# An antibody Fv against a Streptomyces receiver domain

The starting design was an antibody Fv, modelled against a mostly helical patch of a cyclic-phosphate processing receiver domain-containing protein from Streptomyces.

Target: MAGLYIDDLRNPQQPLDIARNSQEAINYVKQNGCPSYISFDHDLGGDDTAMNFVKWLVEYDMDQNGTVIPENFDFNVHSAN

Starting design: VH: EVQLVQSGAEVKKPGASVKVSCKASGYNITDFYIHWVRQAPGQGLEWMGRIDLDSGDTNYAQKFQGRVTMTRDTSISTAYMELSRLRSDDTAVYYCARLRFGYWGQGTLVTVSS VL: QSVLTQPPSVSEAPRQRVTISCSGSSSSLANRDVHWYQQLPGKAPKLLIYYNDLRPAGVSDRFSGSKSGTSASLAISGLQSEDEADYYCAAWFSNPKDLVFGGGTKLTVL

Predicted complex (target, then binder):
């Protein structure tokens, strides 16, 4: 299952692709399409948050006639604590 | 804060071309499309096309195919729209926009008159 | 002349509710998402509703969108004088692949 793990520090236990900040996640989606699964850490270092990526994803999908986010899309917010 | 700042008003004669600039700031401009939308006086909004500032890929409204060219220069965070073979009914305010809430340029009045 | 048809104007008294319709003239809206823009006098447009019925942050819950298979509607409840504006629906069309705005509806609060 293709998926993306967005975390500035940690690695996933599953074989997911990794983005270390919101910009890497954006670049990943532009290059590979939106995966059907994304796991986020809320805080991505400095002023960067998973919300920055989510806001981008919605706008990008809107600009593409709703064709970016797959119909079977699923997500998780993982915590460091 | 996100800002889109456009070039100033232009007066053109029929048959000329106009090139409107749109300088973006407050975000990474290669992440998003820029759309161009025009509005003739007292009329509605008319979509002209969009450009992916990352790749330079464009999508033009069918009405403007062959007359519009959209380009960008990412080194100065600027998008451009050029409309050629102008006629009087091209008189309008031309907007650049990210179509998301609140992200429109101030508009550029282009007047085409003989 | 837009492929998306809106009434040219609507009016309603303050504190009342109004709806603005949007329908396709040459193709169905059944498989198309509809977005709504508000343009206050002398201002650039702003996104009001996206994907038929979602509100961006900062947009009042007095504004709501809906879509049946053949048309879309914007509803505004509790009308205020500040709601006087032009309202545009928009949708992507696949042949050609254009973003299309409706002709616009002028709302007057009387």
């Amino acid at each position: 299952m293709a998926g993306l793990y967005i975390d500035d520090l940690r690695n996933p236990q599953q074989p997911l692709d990794i983005a270390r900040n919101s910009q890497e996640a954006i670049n990943y989606v532009k290059q590979n399409g939106c995966p059907s699964y994304i796991s986020f850490d809320h805080d991505l270092g400095g002023d960067d948050t998973a919300m920055n990526f989510v806001k981008w994803l919605v706008e990008y999908d809107m600009d593409q006639n709703g064709t970016v986010i797959p119909e079977n899309f699923d997500f998780n917010v993982h915590s460091a604590n | 804060e996100v800002q889109l700042v456009q070039s100033g008003a232009e007066v053109k004669k029929p048959g000329a071309s106009v090139k409107v600039s749109c300088k973006a700031s407050g975000y990474n401009i290669t992440d998003f499309y820029i759309h161009w939308v025009r509005q003739a006086p007292g009329q509605g909004l008319e979509w002209m096309g969009r450009i992916d500032l990352d790749s330079g890929d464009t999508n033009y409204a069918q009405k403007f195919q062959g007359r519009v060219t959209m380009t960008r220069d990412t080194s100065i965070s600027t998008a451009y729209m050029e409309l050629s073979r102008l006629r009087s009914d091209d008189t309008a305010v031309y907007y650049c926009a990210r179509l998301r809430f609140g992200y429109w340029g101030q508009g550029t009045l282009v007047t085409v008159s003989s | 002349q837009s492929v998306l048809t809106q009434p040219p104007s609507v009016s309603e008294a303050p504190r009342q509710r109004v709806t603005i319709s949007c329908s396709g003239s040459s193709s169905s809206l059944a498989n198309r998402d509809v977005h709504w823009y508000q343009q206050l006098p002398g201002k650039a447009p702003k996104l009001l509703i996206y994907y038929n019925d979602l509100r961006p942050a900062g947009v009042s819950d007095r504004f709501s969108g809906s879509k049946s298979g053949t048309s879309a509607s914007l509803a505004i409840s509790g009308l205020q004088s500040e709601d006087e504006a032009d309202y545009y629906c928009a949708a992507w069309f696949s042949n050609p692949k254009d973003l299309v705005f409706g002709g616009g509806t002028k709302l007057t609060v009387l």

Binder residues carry HC (heavy chain) or LC (light chain), numbered sequentially along each; unprefixed residues are the target's. The HC's first loop lay against Gln23, Ile26 and Trp56, while HC Asp52 and Asp54 paired with Lys30, and HC Arg98 with Glu59. Both chains met Asp63, and the LC surrounded Met62.

All structures and outcomes here were computed, and none was measured experimentally.

## HC p.Arg50Leu / LC p.Tyr50Trp

HC Arg50 hydrogen-bonded to the Asp63 backbone, and framework residue LC Tyr50 rested on Val58 and Met62. The candidate scored far below the start, with no reliable pose. Leucine's side chain cannot donate that bond, and tryptophan may have been too bulky.

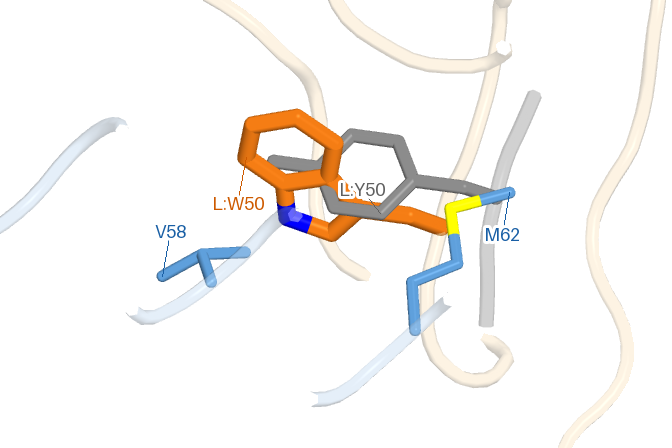
LC p.Tyr50Trp beside Val58 and Met62, with the old side chain gray, the new one orange and target residues blue. Throughout, dashed lines are the polar contacts of just the one model drawn; a bond that most other predictions lack is treated as absent in the text.

## HC p.Asp31Asn / HC p.Phe32Tyr / LC p.Trp92Ser

HC Asp31 touched Gln23, Ile26 and Trp56, and HC Phe32 lay on Trp56 and Glu59. LC Trp92 bonded to the Met62 backbone and met Asp63 and Asn65.

This candidate was predicted to bind more tightly and became the running best. Both HC replacements preserved their contacts, LC Ser92 kept only Asn65, and HC Phe101 reached Glu59. Removing a negative charge near an acidic helix may have helped, although no replacement was tested alone.

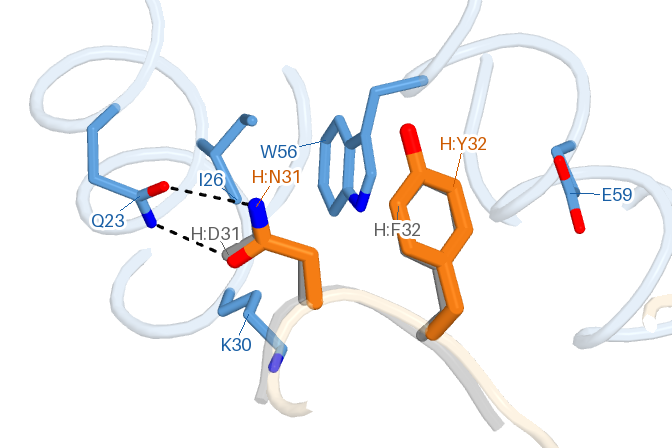
HC p.Asp31Asn / HC p.Phe32Tyr with Gln23, Ile26, Lys30, Trp56 and Glu59.

## HC p.Tyr33Phe / HC p.His35Glu / HC p.Phe101Tyr

HC Tyr33 touched Tyr60 and Asp63 and hydrogen-bonded to Gln64. HC His35 bonded to Asp63, and HC Phe101 covered Val58, Glu59 and Met62. A large predicted loss followed, and placement became uncertain. Glutamate beside Asp63 probably brought repulsion, while phenylalanine lacked the hydroxyl for Gln64.

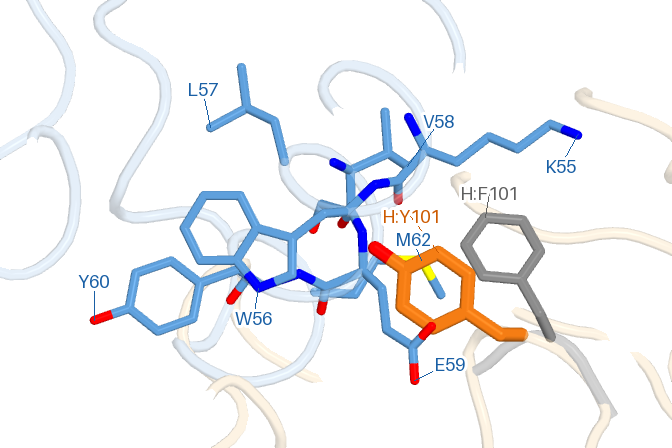
HC p.Phe101Tyr, overlaid on the earlier pose, near Val58, Glu59 and Met62.

## HC p.Arg100Phe / LC p.His35Pro / LC p.Ser92Ala

HC Arg100 touched Glu59, bonded to the Met62 backbone and formed a salt bridge with Asp63. LC His35 met Met62, and LC Ser92 met Asn65.

Predicted binding was essentially unchanged, so the running best stayed. HC Phe100 lay against Met62 and Asp63, LC Ala92 still reached Asn65, and LC Pro35 made no lasting contact. New aromatic packing may have offset the lost bonds.

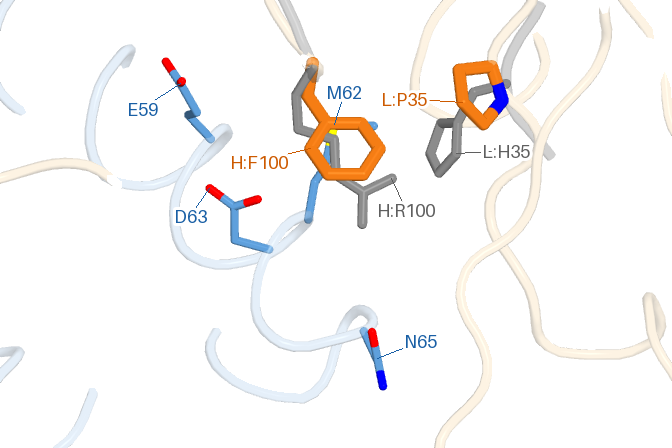
HC p.Arg100Phe / LC p.His35Pro with Glu59, Met62, Asp63 and Asn65.

## HC p.Asn28Thr / LC p.Ser92Asp

HC Asn28 hydrogen-bonded to Gln23, while LC Ser92 sat against Asn65. The modelled interaction got stronger, and both replacements were carried forward. HC Thr28 only grazed Gln23 and LC Asp92 stayed on Asn65, so the contacts did not explain the gain.

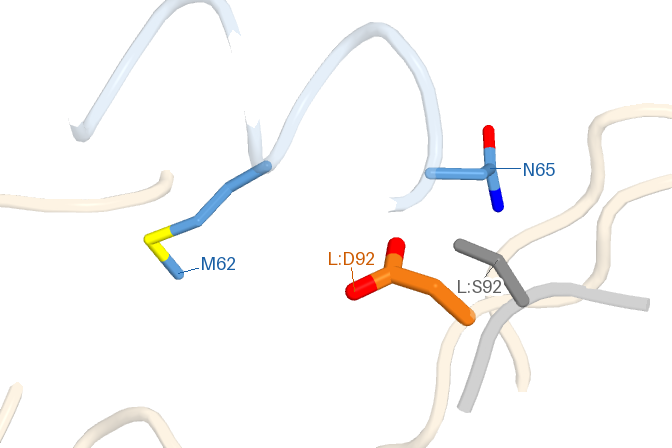
LC p.Ser92Asp near Met62 and Asn65.

## HC p.Thr30Gly / HC p.Arg98Leu

HC Thr30 made a backbone hydrogen bond to Lys30, and HC Arg98 paired with Glu59. The candidate scored far below the running best and found no dependable pose. Leucine probably left Glu59 without its countercharge, and glycine may have loosened the loop.

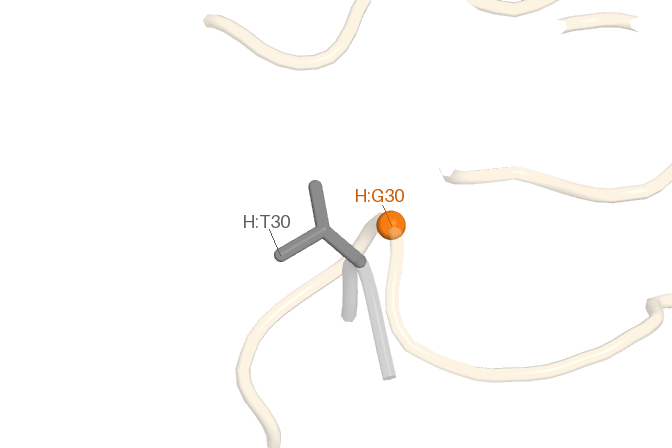
HC p.Thr30Gly, overlaid on the earlier pose, with no target residue near enough to draw.

## HC p.Thr28Asn / LC p.Tyr51Asn / LC p.Asp92Glu

HC Thr28 brushed Gln23, LC Tyr51 bonded to Asp61 and leaned on Met62, and LC Asp92 touched Asn65. Predicted binding fell sharply, with no trustworthy placement. The start had accommodated HC Asn28, so suspicion fell on the LC, where asparagine was probably too short to do both of tyrosine's jobs.

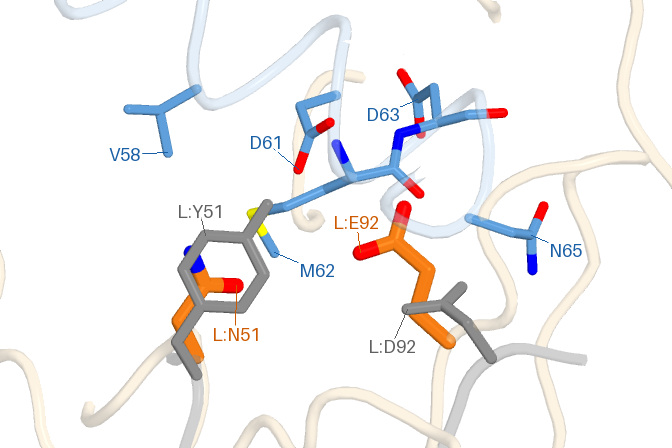
LC p.Tyr51Asn / LC p.Asp92Glu, overlaid on the earlier pose, near Asp61, Met62 and Asn65.

## HC p.Tyr33Arg / HC p.Arg100Val

HC Tyr33 touched Asp63 and bonded to Gln64, while HC Arg100 engaged Glu59, Met62 and Asp63. This candidate was predicted to bind more weakly.

HC Arg33 took over the Asp63 salt bridge, and HC Val100 touched all three of its predecessor's partners. However, LC His35 lost Met62, LC Tyr50 lost Val58, and HC Arg50 lost a bond to Asn65. The relocated charge apparently did not compensate.

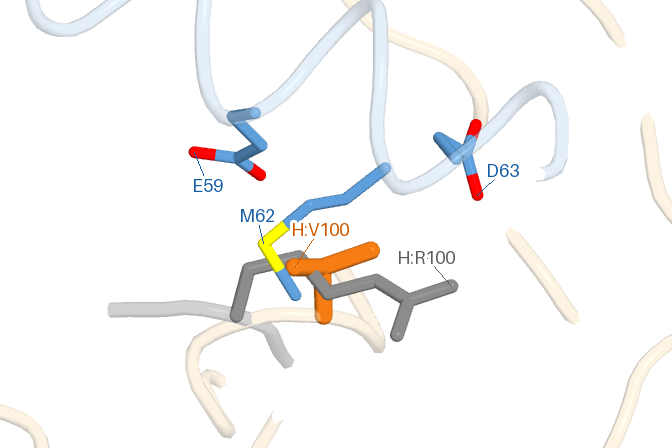
HC p.Arg100Val with Glu59, Met62 and Asp63.

## HC p.Asp52Glu / HC p.Phe101Ile / LC p.Lys97Asp

HC Asp52 by now scarcely reached Lys30, HC Phe101 covered Val58 and Glu59, and LC Lys97 bonded to Gln64. The modelled interaction got much weaker, and the pose shifted.

HC Glu52 gained a salt bridge to Lys30, but HC Ile101 lost Val58 and LC Asp97 merely skimmed Asn65. Other contacts with Lys30, Met62 and Asn65 disappeared. The smaller side chain or the reversed charge may have unseated the binder.

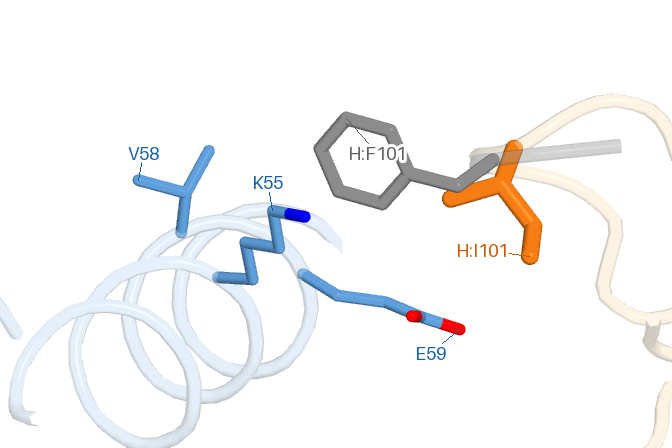
HC p.Phe101Ile with Lys55, Val58 and Glu59.

## HC p.Asn31Glu / HC p.Tyr33Asp

HC Asn31 bonded to Gln23 and, through backbone, to Trp56, and touched Ile26. HC Tyr33 met Asp63 and Gln64. The result was a large predicted loss and an unresolved pose. Two added carboxylates probably suited this acidic surface poorly.

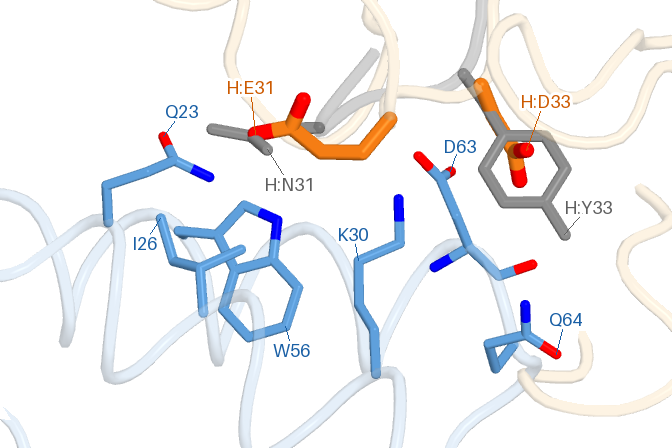
HC p.Asn31Glu / HC p.Tyr33Asp, overlaid on the earlier pose, near Gln23, Trp56, Asp63 and Gln64.

## HC p.Tyr33Asp / LC p.Tyr50Lys / LC p.Ser94Gly

HC Tyr33 contacted Asp63 and Gln64, LC Tyr50 covered Val58 and Met62, and LC Ser94 hardly touched Asn65. The candidate scored far below the running best, without a credible pose. Aspartate again risked repelling Asp63, and lysine plausibly made a poor cover for hydrophobic residues.

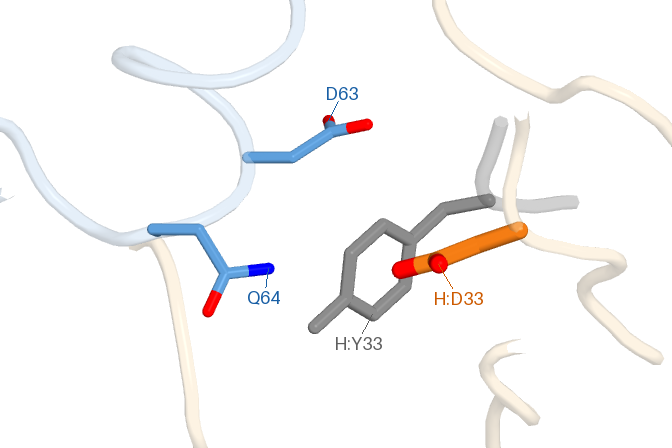
HC p.Tyr33Asp with Asp63 and Gln64.

## LC p.Tyr50Trp / LC p.Asp92Thr

LC Tyr50 spanned Val58 and Met62, and LC Asp92 lay on Asn65. The pair was predicted to bind far more weakly. LC Thr92 kept its contact, but LC Trp50 lost Met62, HC Phe101 lost Val58, and LC Phe93 lost its bond to Asn65. Both candidates carrying LC Trp50 had fared badly, suggesting that the larger ring fitted poorly.

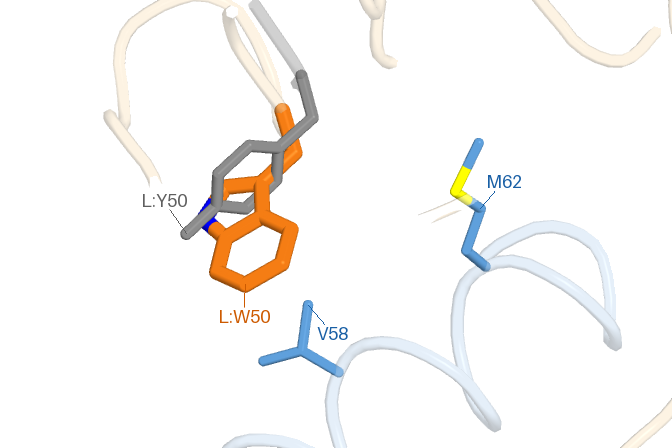
LC p.Tyr50Trp with Val58 and Met62.

## HC p.Arg100Ala / LC p.Phe93Gly

HC Arg100 touched Glu59, bonded to Met62 and paired with Asp63. LC Phe93 made a backbone hydrogen bond to Asn65. A predicted gain made this candidate the running best.

HC Ala100 still touched Glu59 and Met62, and LC Gly93 kept the backbone bond. HC Tyr33 regained Tyr60 but gave up its Gln64 bond. Smaller residues may have let the loops settle, though the mixed results with phenylalanine, valine and alanine at HC 100 all involved other replacements.

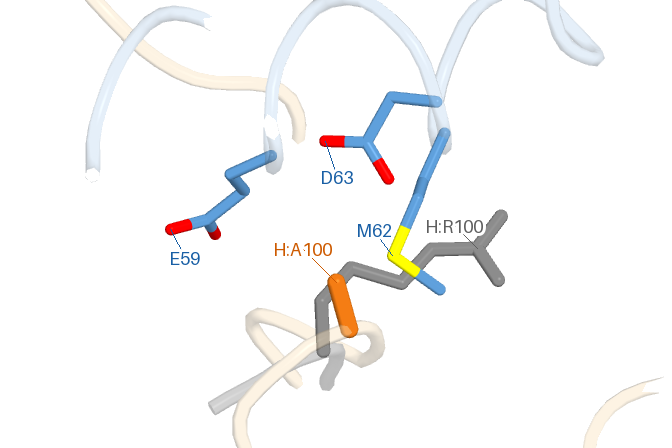
HC p.Arg100Ala with Glu59, Met62 and Asp63.

## HC p.Asn31Ile / HC p.Arg98Asn

HC Asn31 engaged Gln23, Ile26 and Trp56, and HC Arg98 held Glu59. The modelled interaction weakened greatly, leaving no convincing pose. Isoleucine offered Gln23 no polar side chain, and losing the charge at HC 98 was again a likely cost.

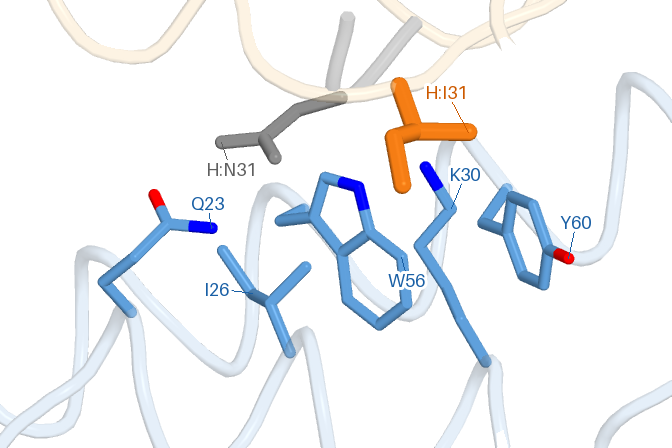
HC p.Asn31Ile, overlaid on the earlier pose, near Gln23, Ile26 and Trp56.

## LC p.His35Phe / LC p.Gly93Ala

LC His35 rested on Met62, and the LC Gly93 backbone bonded to Asn65. The candidate scored below the running best. LC Phe35 kept Met62, but LC Ala93 had no stable contact. HC Tyr33 recovered its Gln64 bond, while HC His35 packed less against Asp63. Since phenylalanine had also supported the Asn65 bond at LC 93, size alone did not explain the loss.

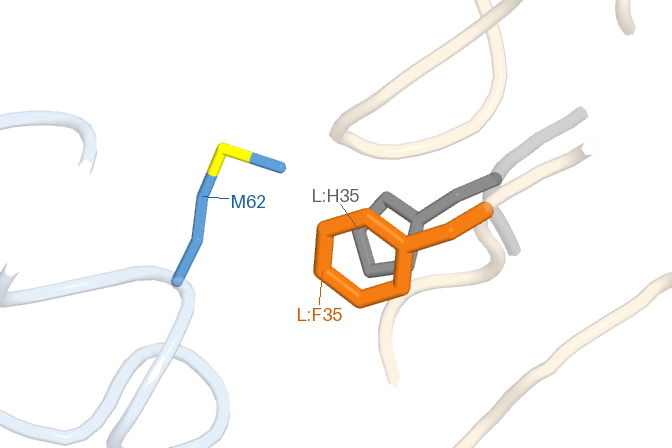
LC p.His35Phe with Met62.

## What the predictions favored

The best design combined HC p.Asn28Thr / HC p.Asp31Asn / HC p.Phe32Tyr / HC p.Arg100Ala / LC p.Trp92Asp / LC p.Phe93Gly. It was predicted to bind far more tightly than the start, with moderate confidence in its interface.

Final design: VH: EVQLVQSGAEVKKPGASVKVSCKASGYTITNYYIHWVRQAPGQGLEWMGRIDLDSGDTNYAQKFQGRVTMTRDTSISTAYMELSRLRSDDTAVYYCARLAFGYWGQGTLVTVSS VL: QSVLTQPPSVSEAPRQRVTISCSGSSSSLANRDVHWYQQLPGKAPKLLIYYNDLRPAGVSDRFSGSKSGTSASLAISGLQSEDEADYYCAADGSNPKDLVFGGGTKLTVL

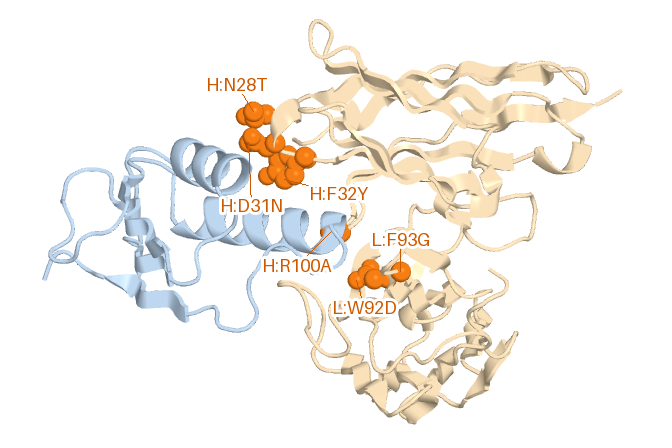
The final complex, with the target pale blue, the binder pale orange and side chains differing from the start as orange spheres.

Although replacements always came in groups, the predictions favored aromatic cover for Val58 and Met62, from LC Tyr50, LC Tyr51 and HC Phe101. They favored complementary charges, with HC Arg98 at Glu59 and HC Asp54 at Lys30, and hydrogen-bond donors for Asp63 at HC His35 and HC Arg50.

In the first HC loop, they preferred neutral, polar Asn31 at Gln23, followed by two tyrosines against Trp56 and Tyr60. Alanine at HC 100 and glycine at LC 93 worked together, the latter holding Asn65 through its backbone.

The predictions argued against acids at HC 33 or 35, tryptophan or lysine at LC 50, removing HC Arg98, and trading packing around Val58 and Met62 for a new salt bridge.